The target was a polyketide cyclase from Planotetraspora.

Target sequence: MSSPSLPEPVAAYLRAKRAHDSEGLVGTLTEDAVIIDDGNRHQGADAIRAWNDEASKKVRATYDVKEVKEAGGRTLVSVEVGGDFPGSPVVLGFEFTVDGDKISALTIAP

Starting nanobody, numbered sequentially along the chain: EVQLVESGGGLVQAGGSLRLSCVASGIILRNNVMAWYRQPPGNERDWVATIGFPITAYADSVKGRFTVSRDNAKNTLYLQMNSLEPEDTATYYCWDNDNKIWGQGTLVTVSS

Modelled complex:
Amino acid sequence: MSSPSLPEPVAAYLRAKRAHDSEGLVGTLTEDAVIIDDGNRHQGADAIRAWNDEASKKVRATYDVKEVKEAGGRTLVSVEVGGDFPGSPVVLGFEFTVDGDKISALTIAP
Amino acid sequence: EVQLVESGGGLVQAGGSLRLSCVASGIILRNNVMAWYRQPPGNERDWVATIGFPITAYADSVKGRFTVSRDNAKNTLYLQMNSLEPEDTATYYCWDNDNKIWGQGTLVTVSS
């Protein structure tokens, strides 16, 4: 009930992620955006597209938003990740930094 | 031929440690979603740990005691098991989720 609305680029990112649409996903990012996924760094469109394509090939996972919080100019989204992987499902934290109408940074961790 | 071969099982007293290995041949484990499962005597195969996607994760019953890792140079998945309890007695299986392949299992027996 107390979920704030998502900033538009964050909502667009999650739509592209759920759709396994790497072009759409990269379109939500600034040119030099950085994604840190479980401690692994991916910077820029080509690296992020490759990372997302590889992840989708391994598991066509589902992404279900559970909670959204705003803190210190950042958007923190709890996402339940489900799919054909051992230990499914798992809830991960997606911490977005928005710069104008685009995402400049994302950290994904437990 | 594609194979996963577990080793390192055996008899150990409660409180002890073992390290299991799972060596792959015919496939490369690097970046695969891998897991350990275990089957206690007379029971179903239970998930233990995952590495590779979406994060490294553990079943509640083994958190803090077990660590999954891999050595890409040796094409080997490991399970370090510390503070073993009799309830950890099981046949342990390696699973490659990318290729949908089980290993043959290695028996771990934890005595009081």

All structures and effects described here were predicted by computation, and no binding was measured.

## Mutant 1: K100V

The starting nanobody served as the template, the best design so far. Its CDR3 residue K100, here replaced by valine, formed a salt bridge with target D84. Predicted affinity was lower. V100 found no lasting partner and the binder shifted, moving its F53 away from target V59, A61 and F85 toward W51 and E54. Losing the charge pair may have contributed.

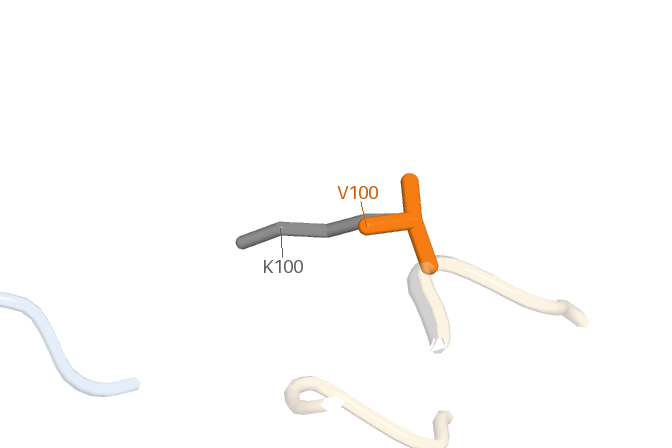
K100V with the old binder laid onto the new pose, the old side chain gray and the new one orange; target residues, blue in close-ups, are too distant to appear here. Throughout, dashed lines are the polar contacts of just the one model drawn; the text counts only contacts that most of the models share.

## Mutant 2: P54F

In CDR2, P54 lay against a hydrophobic patch made by target V81, F85, V90 and L92. Replacing it with phenylalanine left predicted affinity about the same, and the template was kept. In a shifted pose, F54 touched target D37, W51, A55, Y63, V81, L92 and I108, and its backbone hydrogen-bonded to D37. Neighbouring F53 gave up some of its original contacts, so gains and losses may have cancelled.

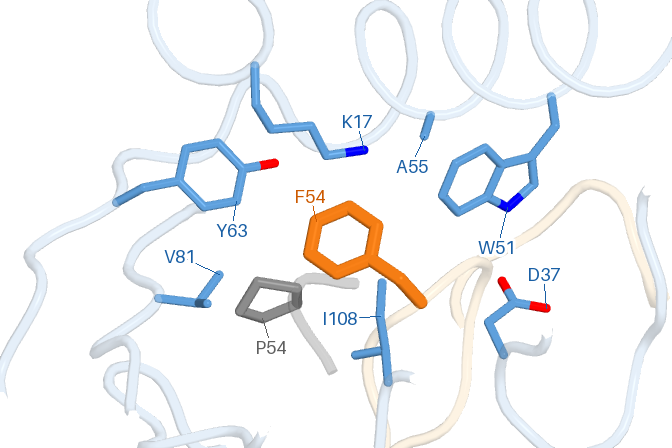
P54F, with the old binder overlaid on the new pose, near target D37, W51, A55, Y63, V81 and I108.

## Mutant 3: F53Y

F53Y added a hydroxyl to the CDR2 ring that rested on target A55, V59, A61, V81 and F85. The mutant had lower predicted affinity. Y53 lay against target W51 and E54 instead, and binder P54 lost most of its hydrophobic partners as the pose changed. The original nonpolar site probably had no good place for a hydroxyl.

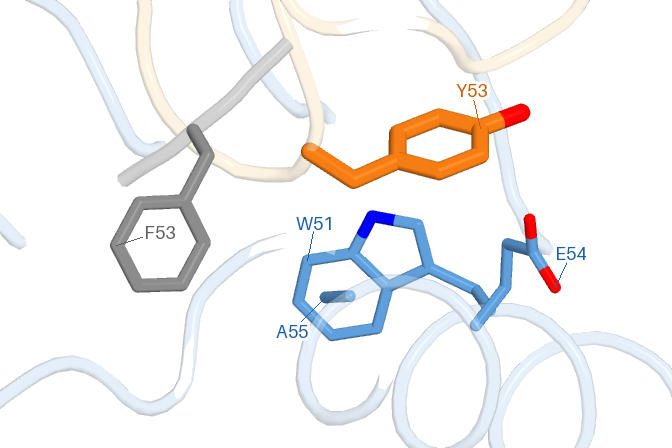
F53Y beside target W51, E54 and A55, with the old binder laid onto the new pose.

## Mutant 4: P54Y

Tyrosine replaced P54, the CDR2 proline touching target V81, F85, V90 and L92. Predicted affinity hardly changed, so the template stayed. The binder moved, and Y54 hydrogen-bonded to target Y63 while also contacting K17, D37, W51, A55 and I108. Binder F53 and I55 both lost contacts, suggesting that a large ring again traded one set of interactions for another.

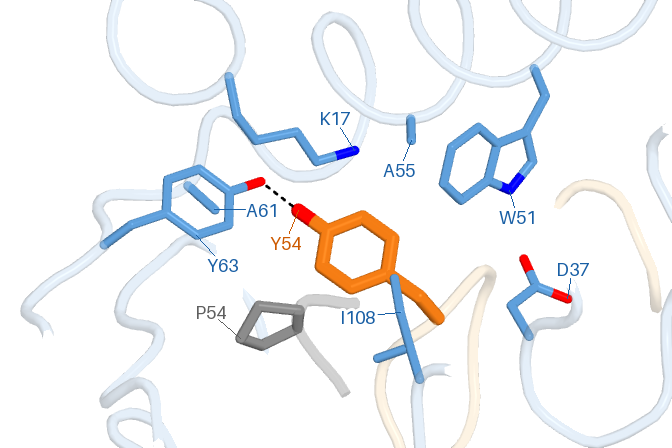
P54Y among target K17, D37, W51, A55, Y63 and I108, with the old binder superimposed.

## Mutant 5: T50N

T50 in CDR2, which touched target P86 and hydrogen-bonded to its backbone, became asparagine. This lowered predicted affinity. N50 still touched P86, but the hydrogen bond was gone. Both side chains can donate such a bond, but asparagine holds its donor farther out, probably in a less suitable position.

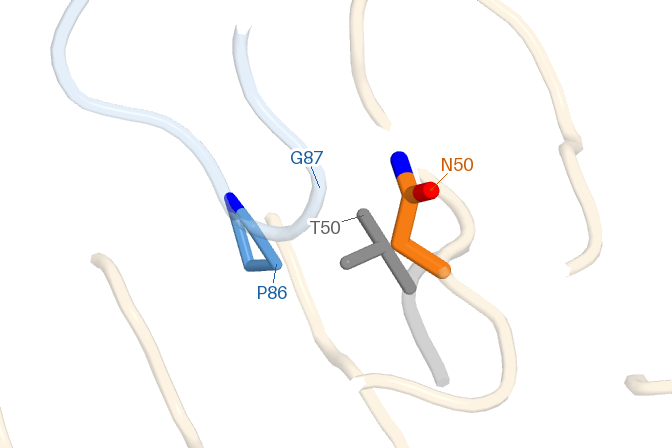
T50N next to target P86 and G87.

## Mutant 6: N32M

Methionine was placed in CDR1 at N32, which had no consistent contact with the target. Affinity was predicted to be lower. M32 only grazed target K58. New contacts appeared elsewhere, including a salt bridge from binder D98 to K58, but binder F53 and P54 both left target F85. The lost hydrophobic packing may have outweighed the gains.

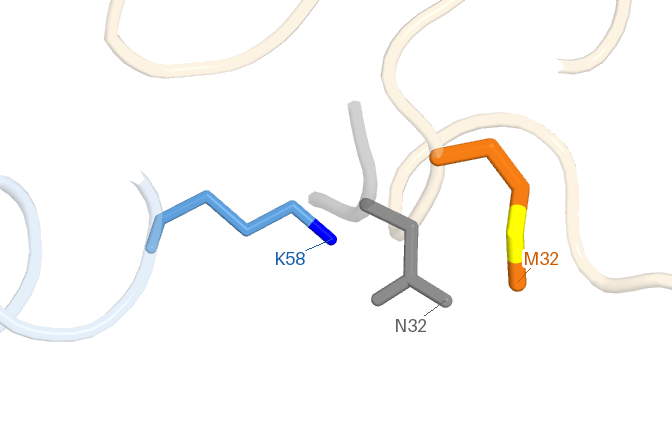
N32M near target K58.

## Mutant 7: I55V and N97V

Two residues became valine: I55 in CDR2, which touched target D38, L92 and P110, and N97 in CDR3, which touched target P86 and hydrogen-bonded to the backbone of D84. Predicted affinity was far lower. The pose changed, putting V55 against target V81, F85, V90 and L92. V97 stayed on P86, but its side chain could not form the hydrogen bond. Either replacement, or both, could have caused the drop.

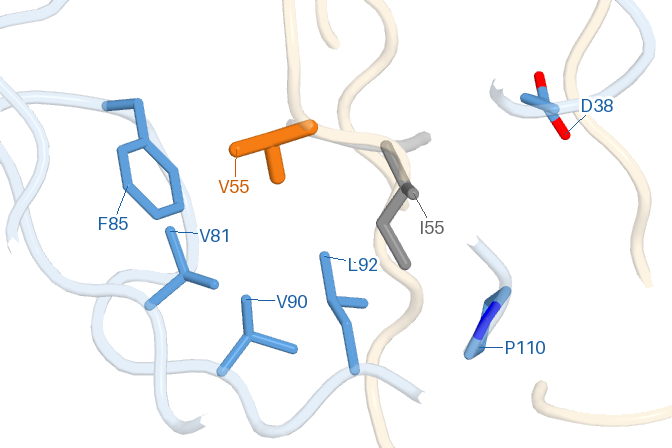
I55V with target D38, V81, F85, V90, L92 and P110.

## Mutant 8: P54V

Valine took the place of P54, which in the template sat on target V81, F85, V90 and L92. The result was lower predicted affinity. V54 moved to target W51 and I108 and made a backbone hydrogen bond to D37. All three replacements of this proline shifted the binder, and valine perhaps offered too little surface to compensate as the aromatic rings had.

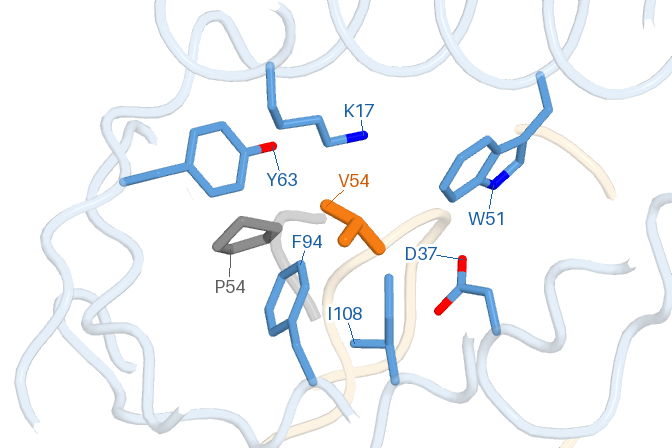
P54V near target D37, W51, Y63 and I108, with the old binder overlaid on the new pose.

## Mutant 9: N31Y and K100N

This mutant changed N31 in CDR1, whose backbone hydrogen-bonded to target K58, and K100 in CDR3, the salt-bridge partner of target D84. Its predicted affinity was lower than the template's. In the altered pose, Y31 leaned on target E54 and N100 had no stable contact. Both original polar interactions were lost, and a new hydrogen bond from binder N32 to K58 apparently did not make up for them. The two replacements' effects could not be separated.

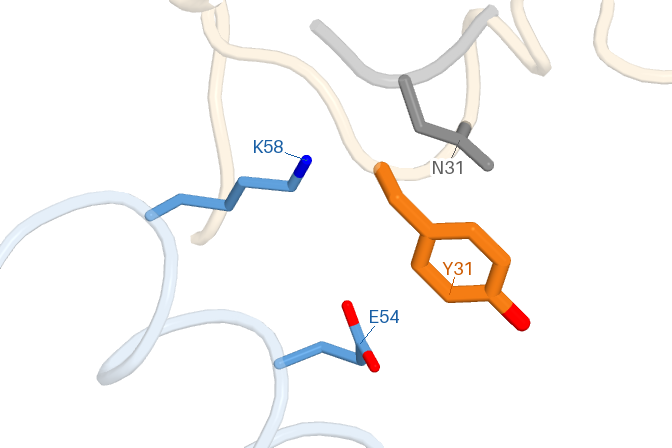
N31Y beside target E54 and K58.

## Mutant 10: A35G and I55P

A35 in CDR1 touched target P86, and I55 in CDR2 touched target D38, L92 and P110. With glycine and proline in their respective places, predicted affinity was essentially unchanged, and neither was carried forward. G35 only brushed P86, while P55 kept D38 and L92 and reached target I108. Proline seemingly preserved enough of isoleucine's nonpolar contact, although opposing effects of the two replacements were also possible.

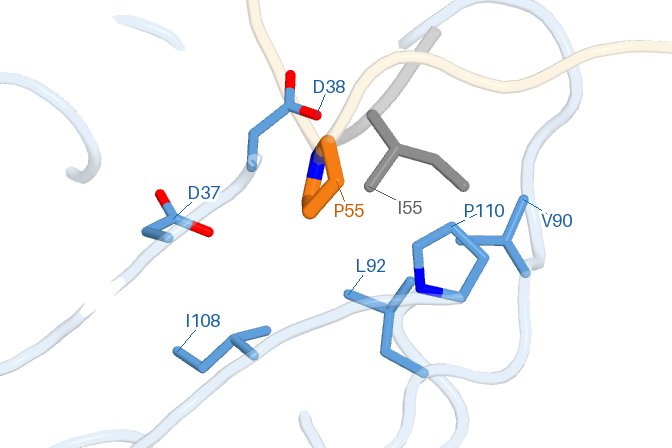
I55P among target D37, D38, V90, L92, I108 and P110.

## Mutant 11: F53S

F53S removed the CDR2 ring from its site on target A55, V59, A61, V81 and F85. Predicted affinity came out lower. S53 hydrogen-bonded to target D37 and W51, while binder P54 lost target V81, F85 and V90. Hydrogen bonds must compete with water, and these probably did not repay the loss of buried hydrophobic surface.

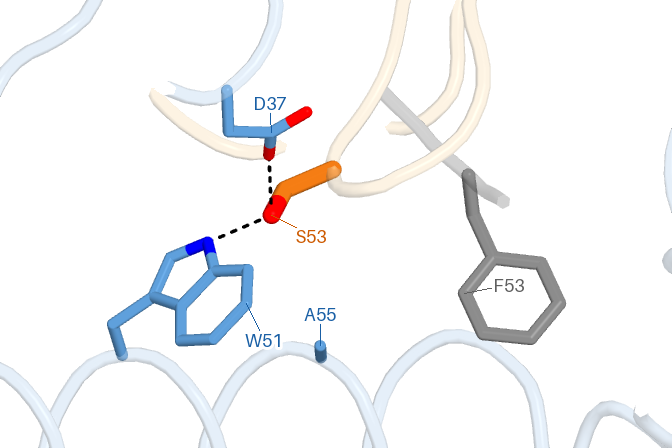
F53S with target D37, W51 and A55, the old binder laid onto the new pose.

## Mutant 12: N32I and V33P

Adjacent CDR1 residues were replaced: N32, which had no regular partner, and V33, which rested against target K58. Together the replacements gave lower predicted affinity. I32 scarcely reached K58, P33 made no lasting contact, and the binder shifted. Proline may have constrained the loop unfavourably, but it was not tested alone, and the earlier replacement of N32 had also been unfavourable.

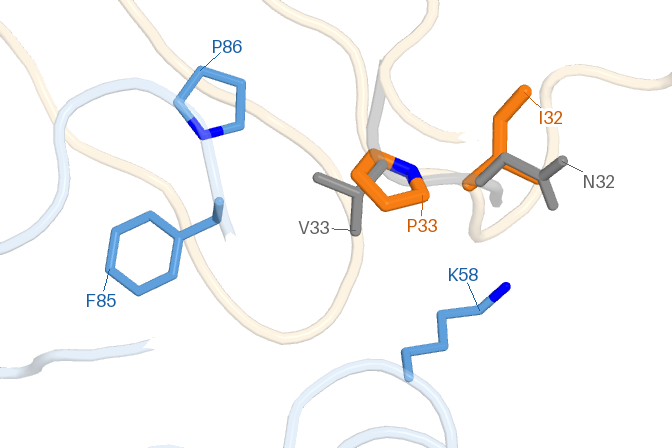
V33P and N32I near target K58, F85 and P86.

## Mutant 13: T50F and N97Y

Aromatic residues replaced binder T50 and N97, which both touched target P86 and hydrogen-bonded to the target backbone at P86 and D84, respectively. Predicted affinity was much lower. F50 contacted target F85 and P86 without a hydrogen bond. Y97 kept the bond to D84 but lost P86, as did binder framework residue Y37. Two bulky rings may have been too much for the space around this target loop, though neither could be blamed individually.

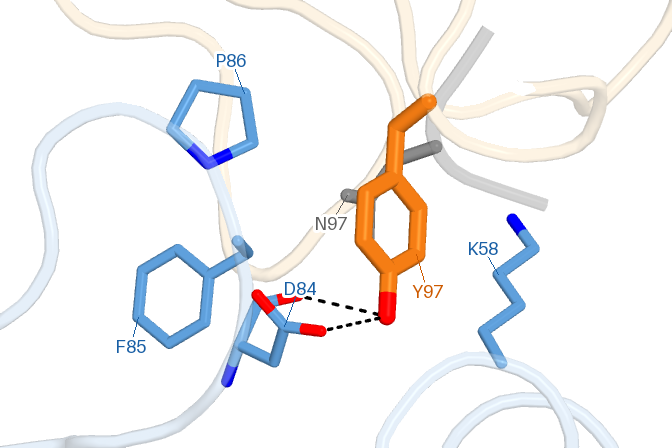
N97Y with target K58, D84, F85 and P86.

## Mutant 14: N97D and K100R

Both CDR3 partners of target D84 were changed: N97, which bonded to its backbone and touched target P86, and K100, which paired with its charge. Predicted affinity remained about level, and the template was retained. D97 kept only P86, and R100 had no persistent contact. As the pose shifted, binder V33 reached P86 and binder W47 reached target V90, perhaps compensating. The D84 interactions therefore seemed dispensable in some settings.

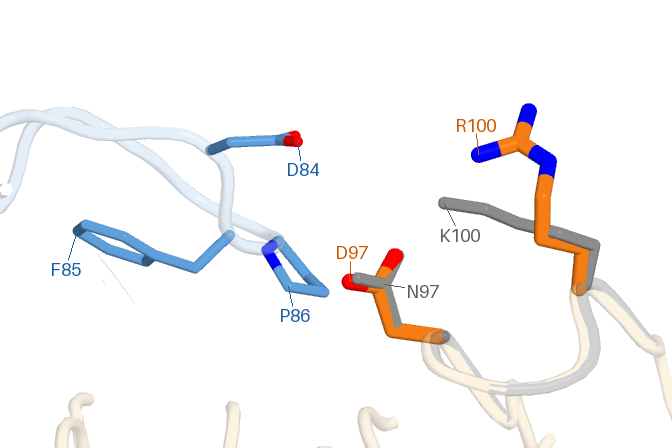
N97D and K100R by target D84, F85 and P86, with the old binder superimposed on the new pose.

## Mutant 15: N31D and V33F

Two CDR1 residues that met target K58 were replaced, N31 having done so through a backbone hydrogen bond and V33 through packing. Predicted affinity was higher, and this mutant became the template. F33 spanned target K58, F85 and P86, whereas D31 made only glancing contact with K58.

The binder shifted, with its F53 leaving target V59, A61 and F85 for W51 and E54. That movement had also occurred in unfavourable mutants, so it could not alone explain the gain. F33 plausibly covered F85 in its place, and D31 may have added attraction to the positive K58, but neither replacement was isolated.

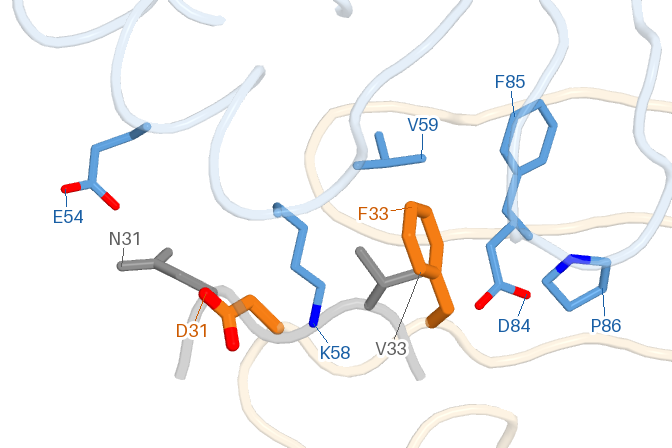
V33F and N31D with target E54, K58, V59, D84, F85 and P86.

## Mutant 16: N97P

In the template carrying N31D and V33F, CDR3 residue N97 touched target P86 but no longer hydrogen-bonded to D84. Replacing it with proline gave higher predicted affinity again, and the replacement was kept. P97 also lay against P86, while binder F33 lost its contact there, so the contacts did not explain the gain. Proline may have stiffened the loop while removing an amide that had no polar partner on the target.

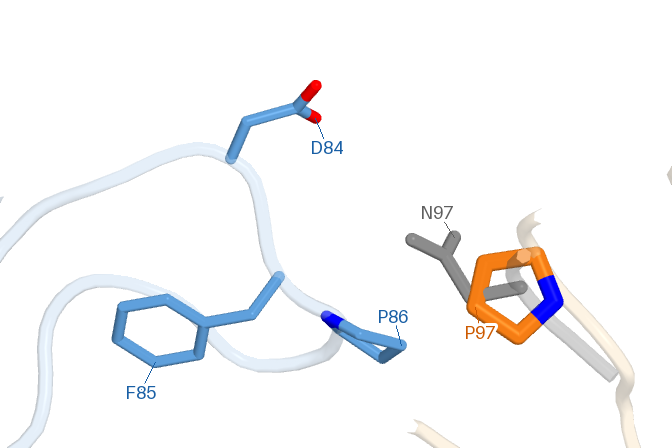
N97P beside target D84, F85 and P86.

## The resulting design

The best design was mutant 16, carrying N31D, V33F and N97P. Its predicted affinity was far higher than the starting nanobody's, and its interface was modelled with confidence.

Final sequence: EVQLVESGGGLVQAGGSLRLSCVASGIILRDNFMAWYRQPPGNERDWVATIGFPITAYADSVKGRFTVSRDNAKNTLYLQMNSLEPEDTATYYCWDPDNKIWGQGTLVTVSS

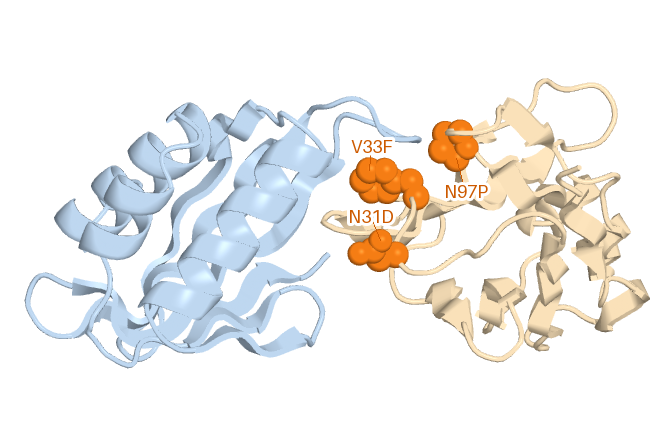
The whole final complex, with the target pale blue, the binder pale orange and the side chains of N31D, V33F and N97P as orange spheres.

## What the predictions favoured

The predictions favoured a binder that enclosed the target loop around F85 and P86. In the final design, binder A35, Y37, W47, W95 and P97 surrounded P86 with small nonpolar and aromatic side chains, while binder F33 and I55 covered F85. Threonine at binder position 50 supplied a hydrogen bond to the P86 backbone that neither asparagine nor phenylalanine reproduced.

Along the target helix containing W51, E54, A55 and K58, the preferred binder had phenylalanine at 53, proline at 54 and aspartate at 31, which formed a salt bridge with K58 in the final model. Aromatic rings at 54 were tolerated in the starting design but brought no gain. Binder T56, A57 and Y58 completed the interface against target D38, V90 and P110, respectively.

The predictions argued against polar replacements at binder position 53, valine at 54 and methionine at 32. Uncharged residues at 100 appeared only in unfavourable mutants, as did proline at 33, and the pairs I55V with N97V and T50F with N97Y were the most costly. New contacts alone were a poor guide, because a replacement often moved the binder and removed packing elsewhere.